# Editing a nanobody against a dioxygenase

The binder, a 116-residue nanobody, covered a patch of a dioxygenase made up of a short helix, a proline-rich loop and neighbouring strands. Every structure and outcome described here was computed, and none was measured.

Target sequence: MDHIVLNVRDVERALTWYTEKLGLEVVRVEEWRARTVPFPSVRLNSSTIIDFFSTSKLPDDASNAPTNLNHFCVVVDPTILSELIVSGHFTAEEIVQPPCKRFGARGDGTSLYVRDPDGNEVEVRYYPWNPDDAVQKVHI

Starting nanobody: EVQLVESGGGLVQAGGSLRLSCAASGSTFDILLMGWYRQAPGKQRVVVASILTSGGTNYSNSVKGRFTISRDNAKNTVYLQMNSLKPEDTAVYYCWLLHRKYGAYWGQGTQVTVSS

Predicted structure:
Amino acid sequence: MDHIVLNVRDVERALTWYTEKLGLEVVRVEEWRARTVPFPSVRLNSSTIIDFFSTSKLPDDASNAPTNLNHFCVVVDPTILSELIVSGHFTAEEIVQPPCKRFGARGDGTSLYVRDPDGNEVEVRYYPWNPDDAVQKVHI
Amino acid sequence: EVQLVESGGGLVQAGGSLRLSCAASGSTFDILLMGWYRQAPGKQRVVVASILTSGGTNYSNSVKGRFTISRDNAKNTVYLQMNSLKPEDTAVYYCWLLHRKYGAYWGQGTQVTVSS
Repeated sequence: MDHIVLNVRDVERALTWYTEKLGLEVVRVEEWRARTVPFPSVRLNSSTIIDFFSTSKLPDDASNAPTNLNHFCVVVDPTILSELIVSGHFTAEEIVQPPCKRFGARGDGTSLYVRDPDGNEVEVRYYPWNPDDAVQKVHI
Repeated sequence: EVQLVESGGGLVQAGGSLRLSCAASGSTFDILLMGWYRQAPGKQRVVVASILTSGGTNYSNSVKGRFTISRDNAKNTVYLQMNSLKPEDTAVYYCWLLHRKYGAYWGQGTQVTVSS
């Protein structure tokens, strides 16, 4: 996967949430602030980014925002998920479901579902093989 | 592979205190965090407090300053000291943990009732 594009009401707010809550690195933020590119991004890994498109069509209250994309999922180390639960400061409104078992691309894993300020649902998961899987991590 | 044993619930008057305990046994080497959720009648189960194996803590806003979570690493036991109890704290309290390999485990729940 190369990228996905999220519609957001406030691009600076979205950048802040994804960098501070998920620890993702920004892409082209200075160019975007200088108006030399139309939008900034955050980086998931070496091959994948998330783009942020500004829109006024979303409601102010993200709790009732309609969305066609149900959610997307990122994989982290088990220690990172536990630290996100404690230090990520997710509110009760941001937590869609407490940690639960879910099927994914590598089989069953442990997943937390959170909602960003624009109503996008993000699944953060780890797999039981993470101690043996040193190759792929999301920076958070 | 992991078992949770909860204790310490009961009936108490408003302004009183209770201490909940939860002991983990079995494959306890890879426990990442332990904590407490609660479920009031007719409501969803919500977070109360969490503690990392490394000692970091988090509290819901409704309990900050009144509840304290702590851990005895030698016994793999967590405690929830509940002070200044209010009728709104009436719920079934569930101990839970995240295991690095096996995922989430939940206790059977213990009833806490705060009378006015």

Numbering runs sequentially along each chain, without an antibody scheme. At the start, binder Leu32 and Leu33 (CDR1), Leu52 and Asn58 (CDR2), and Trp96 and Arg100 (CDR3) lay along the target helix from Pro78 to Val86. Binder framework residues Tyr37 and Trp106 rested on target Pro98, and the backbone of binder His99 hydrogen-bonded to target Tyr126.

Each variant was made from, and compared with, the best design so far, called the reference. All edits were in the binder.

## 1. Ser50His, Gly56Ala, Gly103Asp

With Ser50His and Gly56Ala in CDR2 and Gly103Asp in CDR3, predicted binding was far weaker. The original CDR2 residues had only grazed the helix around target Val86, and binder Gly103 had brushed target Thr110 and Tyr126. All three side chains grew, so crowding was possible, but the variant could not be placed reliably enough to tell.

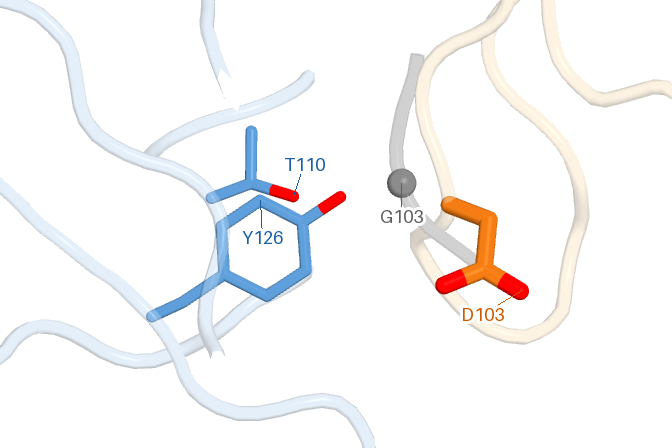
Gly103Asp is shown with the old residue in gray, the new side chain in orange, and target Thr110 and Tyr126 in blue. The close-ups each come from a single predicted structure, whose polar contacts are dashed; the discussion ignores those that don't recur across predictions.

## 2. Leu52Val, Trp96Met, Ala104Gly

The variant carrying Leu52Val, Trp96Met and Ala104Gly ranked better and became the reference. Binder Val52 kept target Val86 but gave up Ser82 and Glu83. Binder Met96 only skimmed target Pro99, whereas tryptophan had pressed against both that residue and Ile85.

In exchange, the backbone of binder Gly104 in CDR3 hydrogen-bonded to target Thr110, and binder Trp106 bonded to the backbone of target Pro99. Smaller side chains may have let CDR3 settle differently, though no single edit could be credited.

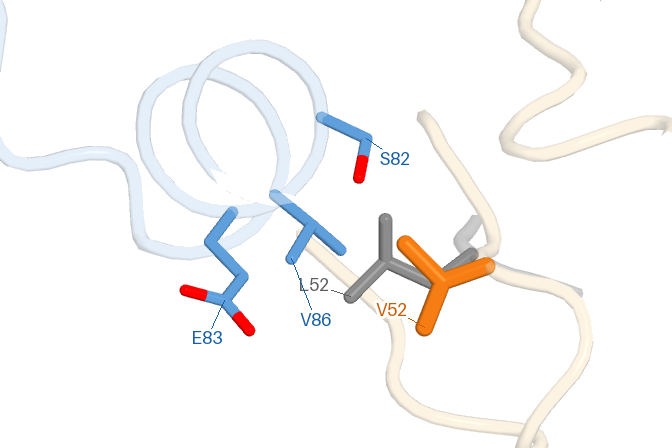
Leu52Val is shown beside target Ser82, Glu83 and Val86.

## 3. Asn58His, Lys101Tyr

Asn58His with Lys101Tyr left predicted binding about the same, and neither was kept. Binder His58 added target Gly88 to the existing contact with Val86. In CDR3, Tyr101 lay against target Trp129 as lysine had, now with a hydrogen bond between their backbones. These extra contacts brought no evident benefit.

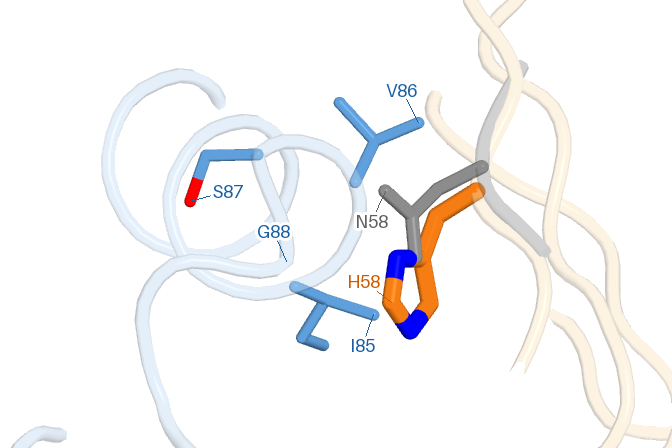
Asn58His appears with target Ile85, Val86, Ser87 and Gly88.

## 4. Leu33Val, Val52Leu, Asn58Arg

Combining Leu33Val, Val52Leu and Asn58Arg gave a variant that ranked worse. The shorter binder Val33 retained target Ser82 but lost Ile85. Binder Leu52 regained target Ser82, and binder Arg58 reached out to hydrogen-bond with the backbones of target Ile85 and Phe90. Lost hydrophobic packing, or the cost of fixing a flexible arginine in place, may have outweighed those bonds.

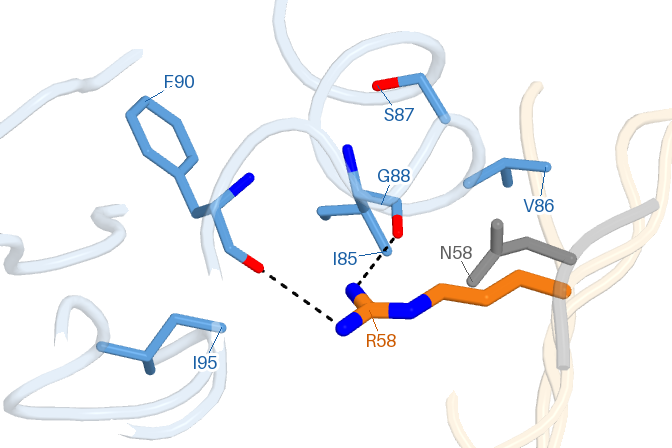
Asn58Arg is drawn with target residues including Ile85, Val86, Gly88 and Phe90.

## 5. Ser50Phe, Val52Leu, Arg100Lys

After Ser50Phe, Val52Leu and Arg100Lys, predicted binding was weaker, and no dependable complex emerged. In the reference, binder Ser50 and Val52 sat near target Val86, while binder Arg100 touched target Pro78 and shared a backbone hydrogen bond with target Trp129. Lysine preserved the positive charge, so the added bulk in CDR2 was a plausible but unproven cause.

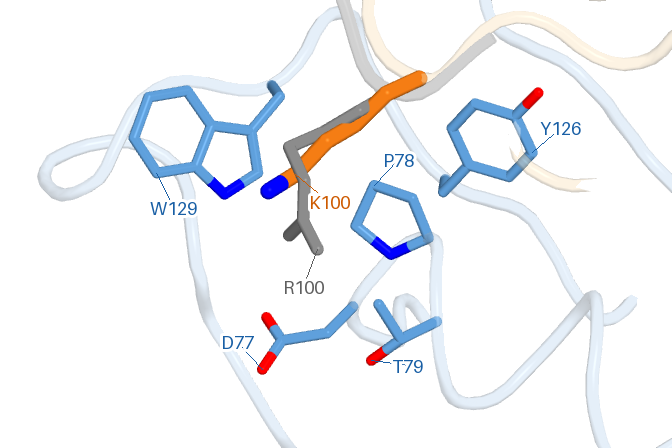
Arg100Lys is shown with target Asp77, Pro78, Thr79, Tyr126 and Trp129.

## 6. Leu33Pro, Gly104Val

Leu33Pro and Gly104Val together made predicted binding far stronger, and this variant became the reference. Binder Leu33 had touched target Ser82 and Ile85; proline instead met Ser82, Glu83 and Val86. Binder Val104 traded glycine's backbone hydrogen bond for packing against target Pro99, Cys100 and Thr110.

The effects spread beyond the edited sites. Binder Ser50 now rested on target Val86 and bonded to its backbone, and binder Val52 reached target Ser87. Binder Leu32 let go of target Pro78, and binder Asn58 of target Val86. The compact, rigid proline may have reseated the helix against CDR2 while valine filled space beside the target loop, but their shares were not separated.

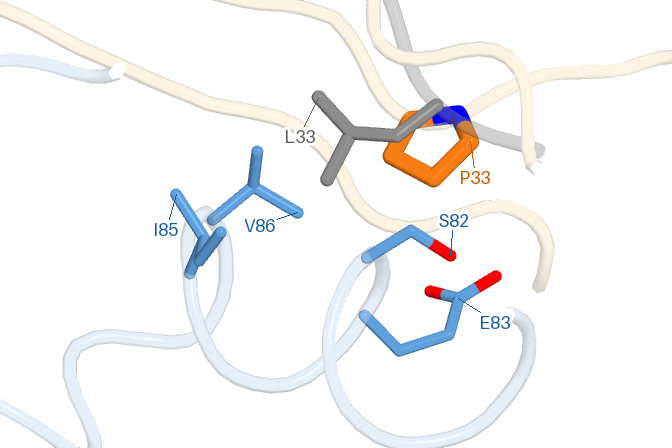
Leu33Pro appears against target Ser82, Glu83, Ile85 and Val86.

## 7. Ser50Lys, Arg100Ser

The pairing of Ser50Lys and Arg100Ser ranked far worse, leaving the binder's position uncertain. In the reference, binder Arg100 lay against target Pro78 and Trp129 and hydrogen-bonded to Thr79, a reach that serine probably could not match. A long, charged lysine at binder position 50 also seemed ill suited to the nonpolar side chain of target Val86.

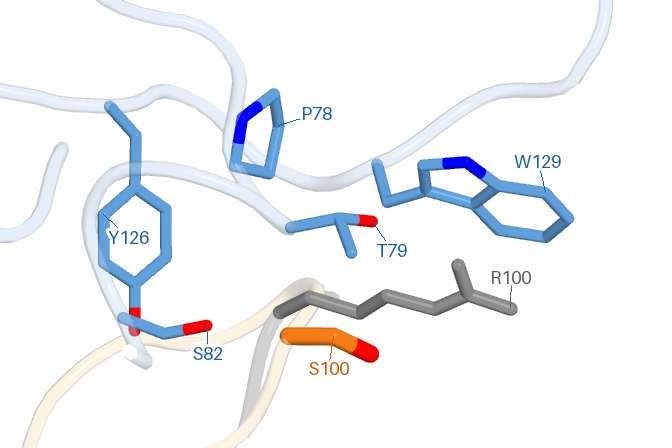
Arg100Ser, laid onto the reference pose, is shown with target Pro78, Thr79 and Trp129.

## 8. Pro33Ala, Arg100Glu, Val104Ala

Pro33Ala, Arg100Glu and Val104Ala led to far weaker predicted binding. No trustworthy pose was obtained, so only the old contacts offered clues. The alanines removed carbon atoms from side chains that had met the target helix and the patch around target Pro99, while glutamate reversed the charge beside target Thr79 and Trp129. Any of these could have contributed.

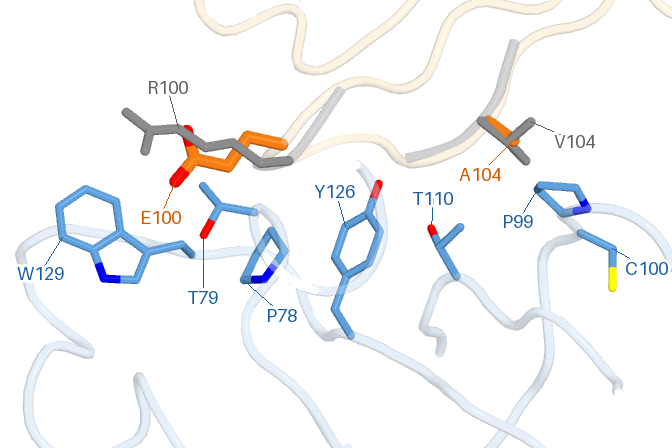
Arg100Glu and Val104Ala are drawn with target residues including Pro78, Pro99, Thr110 and Trp129.

## 9. Pro33Leu, Leu98Ile

With Pro33Leu and Leu98Ile, the design ranked far worse. In CDR3, Leu98 had packed against target Ser82 and Ile85, whereas isoleucine, which branches closer to the backbone, met target Pro99 and Tyr126.

Binder Leu33 returned to target Ser82 and Ile85, and much of the older arrangement came back too: binder Ser50 lost its hold on target Val86, and binder Val52 lost target Ser87. This reversal supported the idea that proline set the fit along the helix, although Leu98Ile could also have accounted for the drop.

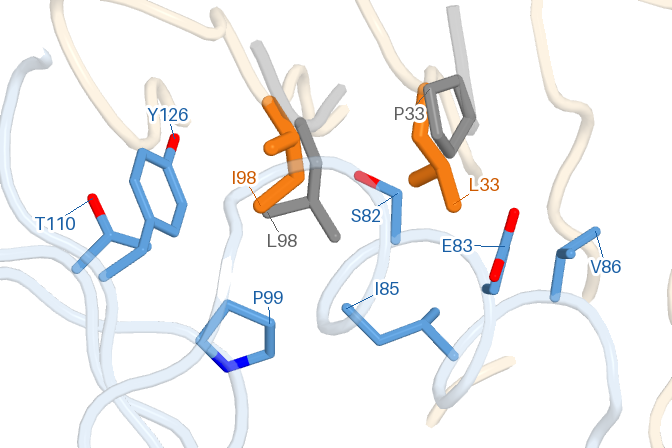
Leu98Ile and Pro33Leu appear with target residues including Ser82, Ile85, Pro99 and Tyr126.

## 10. Ser50Asn, Asn58His

A variant with Ser50Asn and Asn58His ranked about level with the reference and was not carried forward. Binder Asn50 still touched target Val86 but lacked serine's hydrogen bond to its backbone. Binder His58 kept target Ser87 and added Gly88. Either the bond mattered little or the histidine made up for it.

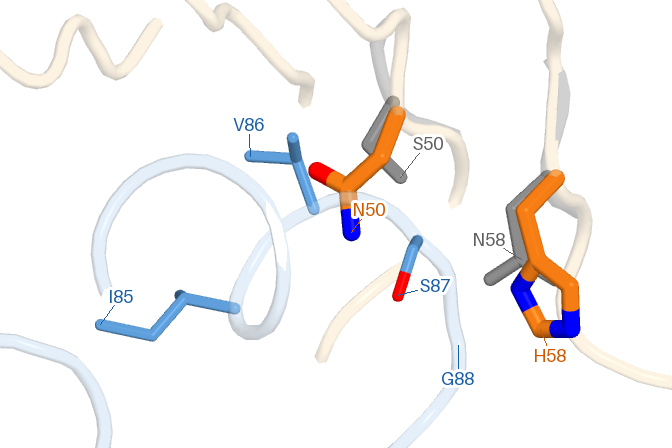
Asn58His and Ser50Asn are shown beside target Ile85, Val86, Ser87 and Gly88.

## 11. Leu98Glu, Arg100Trp

Introducing Leu98Glu and Arg100Trp made predicted binding far weaker, with no reliable placement on the target. Glutamate put a charge where leucine had covered target Ile85, and burying an unpaired charge is usually costly. Tryptophan's rigid ring was also unlikely to reproduce arginine's mix of packing and hydrogen bonding at target Pro78 and Thr79.

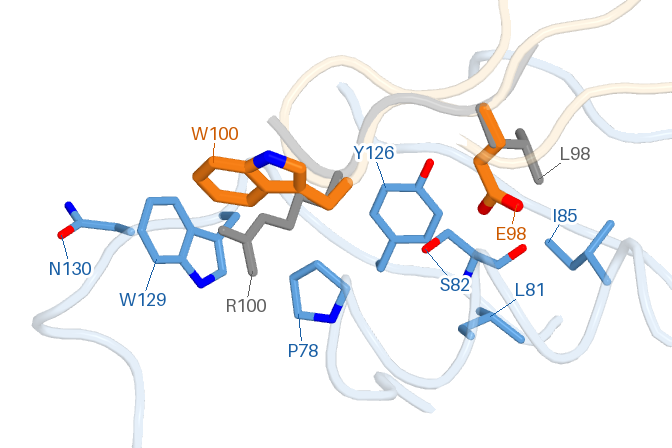
Arg100Trp and Leu98Glu, laid onto the reference pose, appear with target Pro78, Ser82, Ile85 and Trp129.

## 12. Thr53Lys, Leu98Asn, Gly103Lys

Thr53Lys, Leu98Asn and Gly103Lys produced a variant that ranked far worse. Its contacts could not be assigned with confidence. In CDR2, Thr53 had hydrogen-bonded to target Glu83 through both backbone and side chain, a short-range fit that lysine might have spoiled despite its complementary charge. The other edits placed a polar amide near target Ile85 and a long, charged chain near target Thr110.

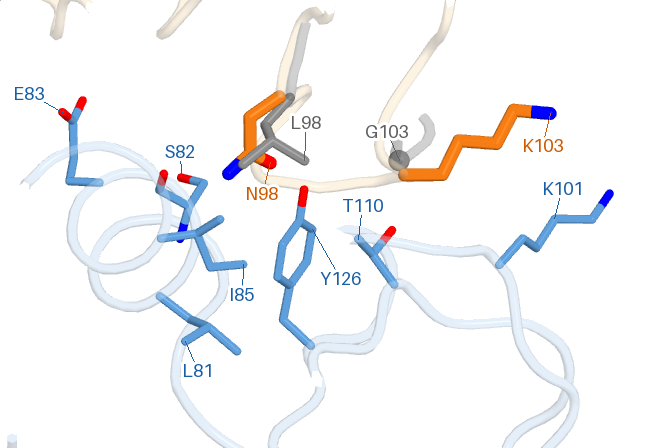
Leu98Asn and Gly103Lys are overlaid on the reference pose with target Ser82, Ile85, Thr110 and Tyr126.

## 13. Asn58Ser, Lys101Gln

Following Asn58Ser and Lys101Gln, predicted binding was essentially unchanged, and the reference stayed. Binder Ser58 only brushed target Ser87, against which asparagine had packed. Binder Gln101, like lysine, hardly reached target Pro128 and Trp129. As in variant 3, both positions appeared to be peripheral.

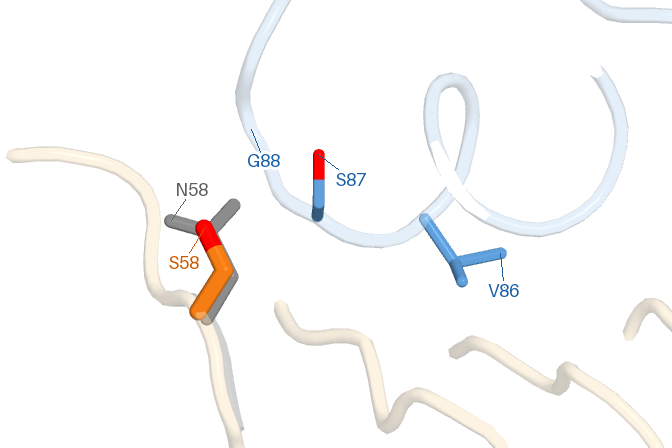
Asn58Ser is drawn beside target Val86, Ser87 and Gly88.

## 14. Val52Phe, Gly103Thr, Val104Ala

The combination of Val52Phe, Gly103Thr and Val104Ala ranked far worse and yielded no convincing pose. Phenylalanine may have been too large for the space that binder Val52 occupied against target Val86 and Ser87. In CDR3, threonine would have restricted a flexible glycine site, and alanine offered less surface to target Pro99 and Cys100.

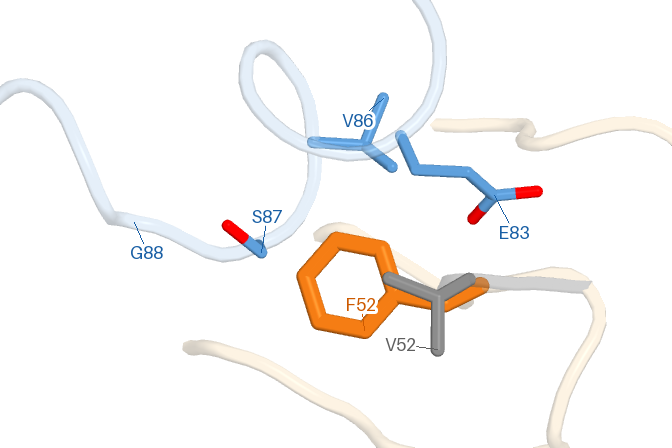
Val52Phe, laid onto the reference pose, is shown with target Glu83, Val86, Ser87 and Gly88.

## 15. Met34Leu, Arg100Gln, Gly103Trp

Met34Leu, Arg100Gln and Gly103Trp resulted in weaker predicted binding. In CDR1, position 34 stayed at the fringe of target Val86. Binder Gln100 kept its backbone bond with target Trp129 but no longer packed against it, and its other hydrogen bond moved from target Thr79 to Ser82.

Binder Trp103 spread over target Lys101, Asp108, Gly109 and Pro128 and bonded to the Asp108 backbone, while binder Pro33 lost target Glu83. The new contacts apparently did not repay the disturbance to existing ones.

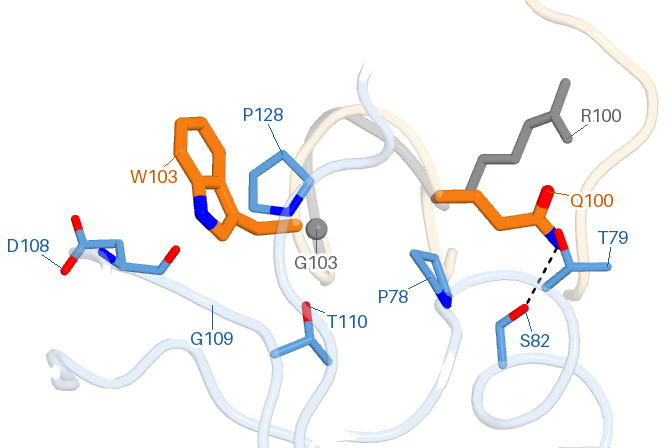
Arg100Gln and Gly103Trp appear with target residues including Thr79, Ser82, Asp108 and Pro128.

## 16. Val52Leu, His99Tyr

With Val52Leu and His99Tyr, the variant ranked far worse and had no well-defined placement. Binder His99 had bonded to target Tyr126 through its backbone, which tyrosine could in principle also do, and binder Leu52 had fitted beside target Val86 in earlier designs. The contacts did not explain so large a loss.

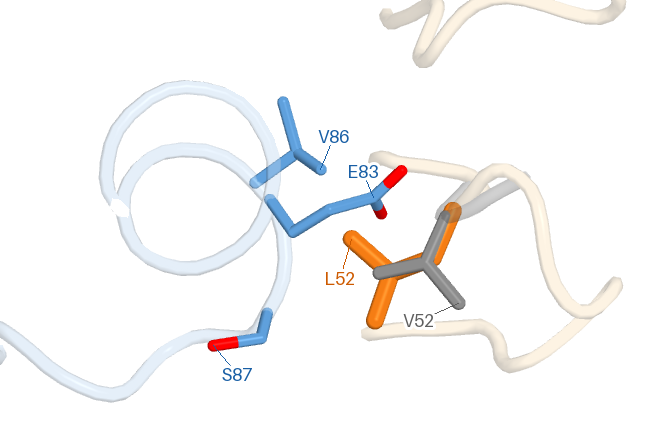
Val52Leu is overlaid on the reference pose beside target Glu83, Val86 and Ser87.

## What this target wants from a binder

The best design was variant 6, which carried Leu33Pro, Leu52Val, Trp96Met and Ala104Val relative to the start. It ranked far better than the starting nanobody, and its interface was predicted with moderate confidence.

Final nanobody: EVQLVESGGGLVQAGGSLRLSCAASGSTFDILPMGWYRQAPGKQRVVVASIVTSGGTNYSNSVKGRFTISRDNAKNTVYLQMNSLKPEDTAVYYCMLLHRKYGVYWGQGTQVTVSS

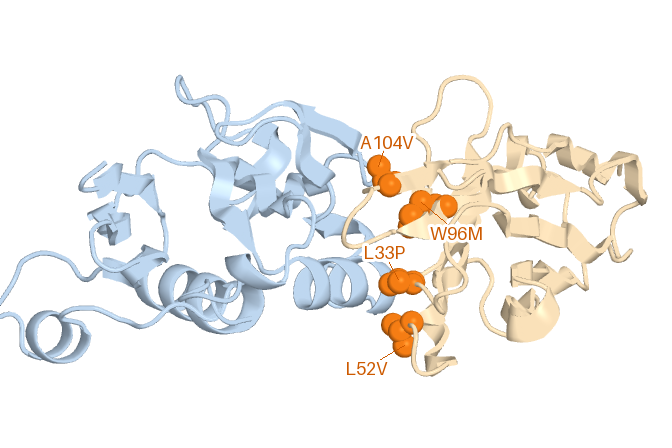
The final complex shows the target in pale blue, the binder in pale orange, and side chains that differ from the start as orange spheres.

Along the target helix from Ser82 to Ser87, the predictions favored closely fitted nonpolar side chains: binder Pro33, Val52 and Leu98. Small polar residues complemented them, with binder Ser50 bonding to the backbone of target Val86 and binder Thr53 to target Glu83.

Around target Pro98 and Pro99, they favored hydrophobic cover from binder Val104, alongside the unedited aromatics Tyr37 and Trp106. Binder Arg100 supplied a long, hydrogen-bonding side chain between target Pro78, Thr79 and Trp129. Every variant that replaced it ranked worse, while binder positions 58 and 101 tolerated several substitutions.

The predictions argued against bulky residues at binder positions 50 and 52, polar or differently branched ones at 98, and replacement of Gly103. Because edits always came in groups, each of these preferences remains an inference. Overall, the predictions favored a close fit on the helix and the proline-rich loop over extra contacts at the rim.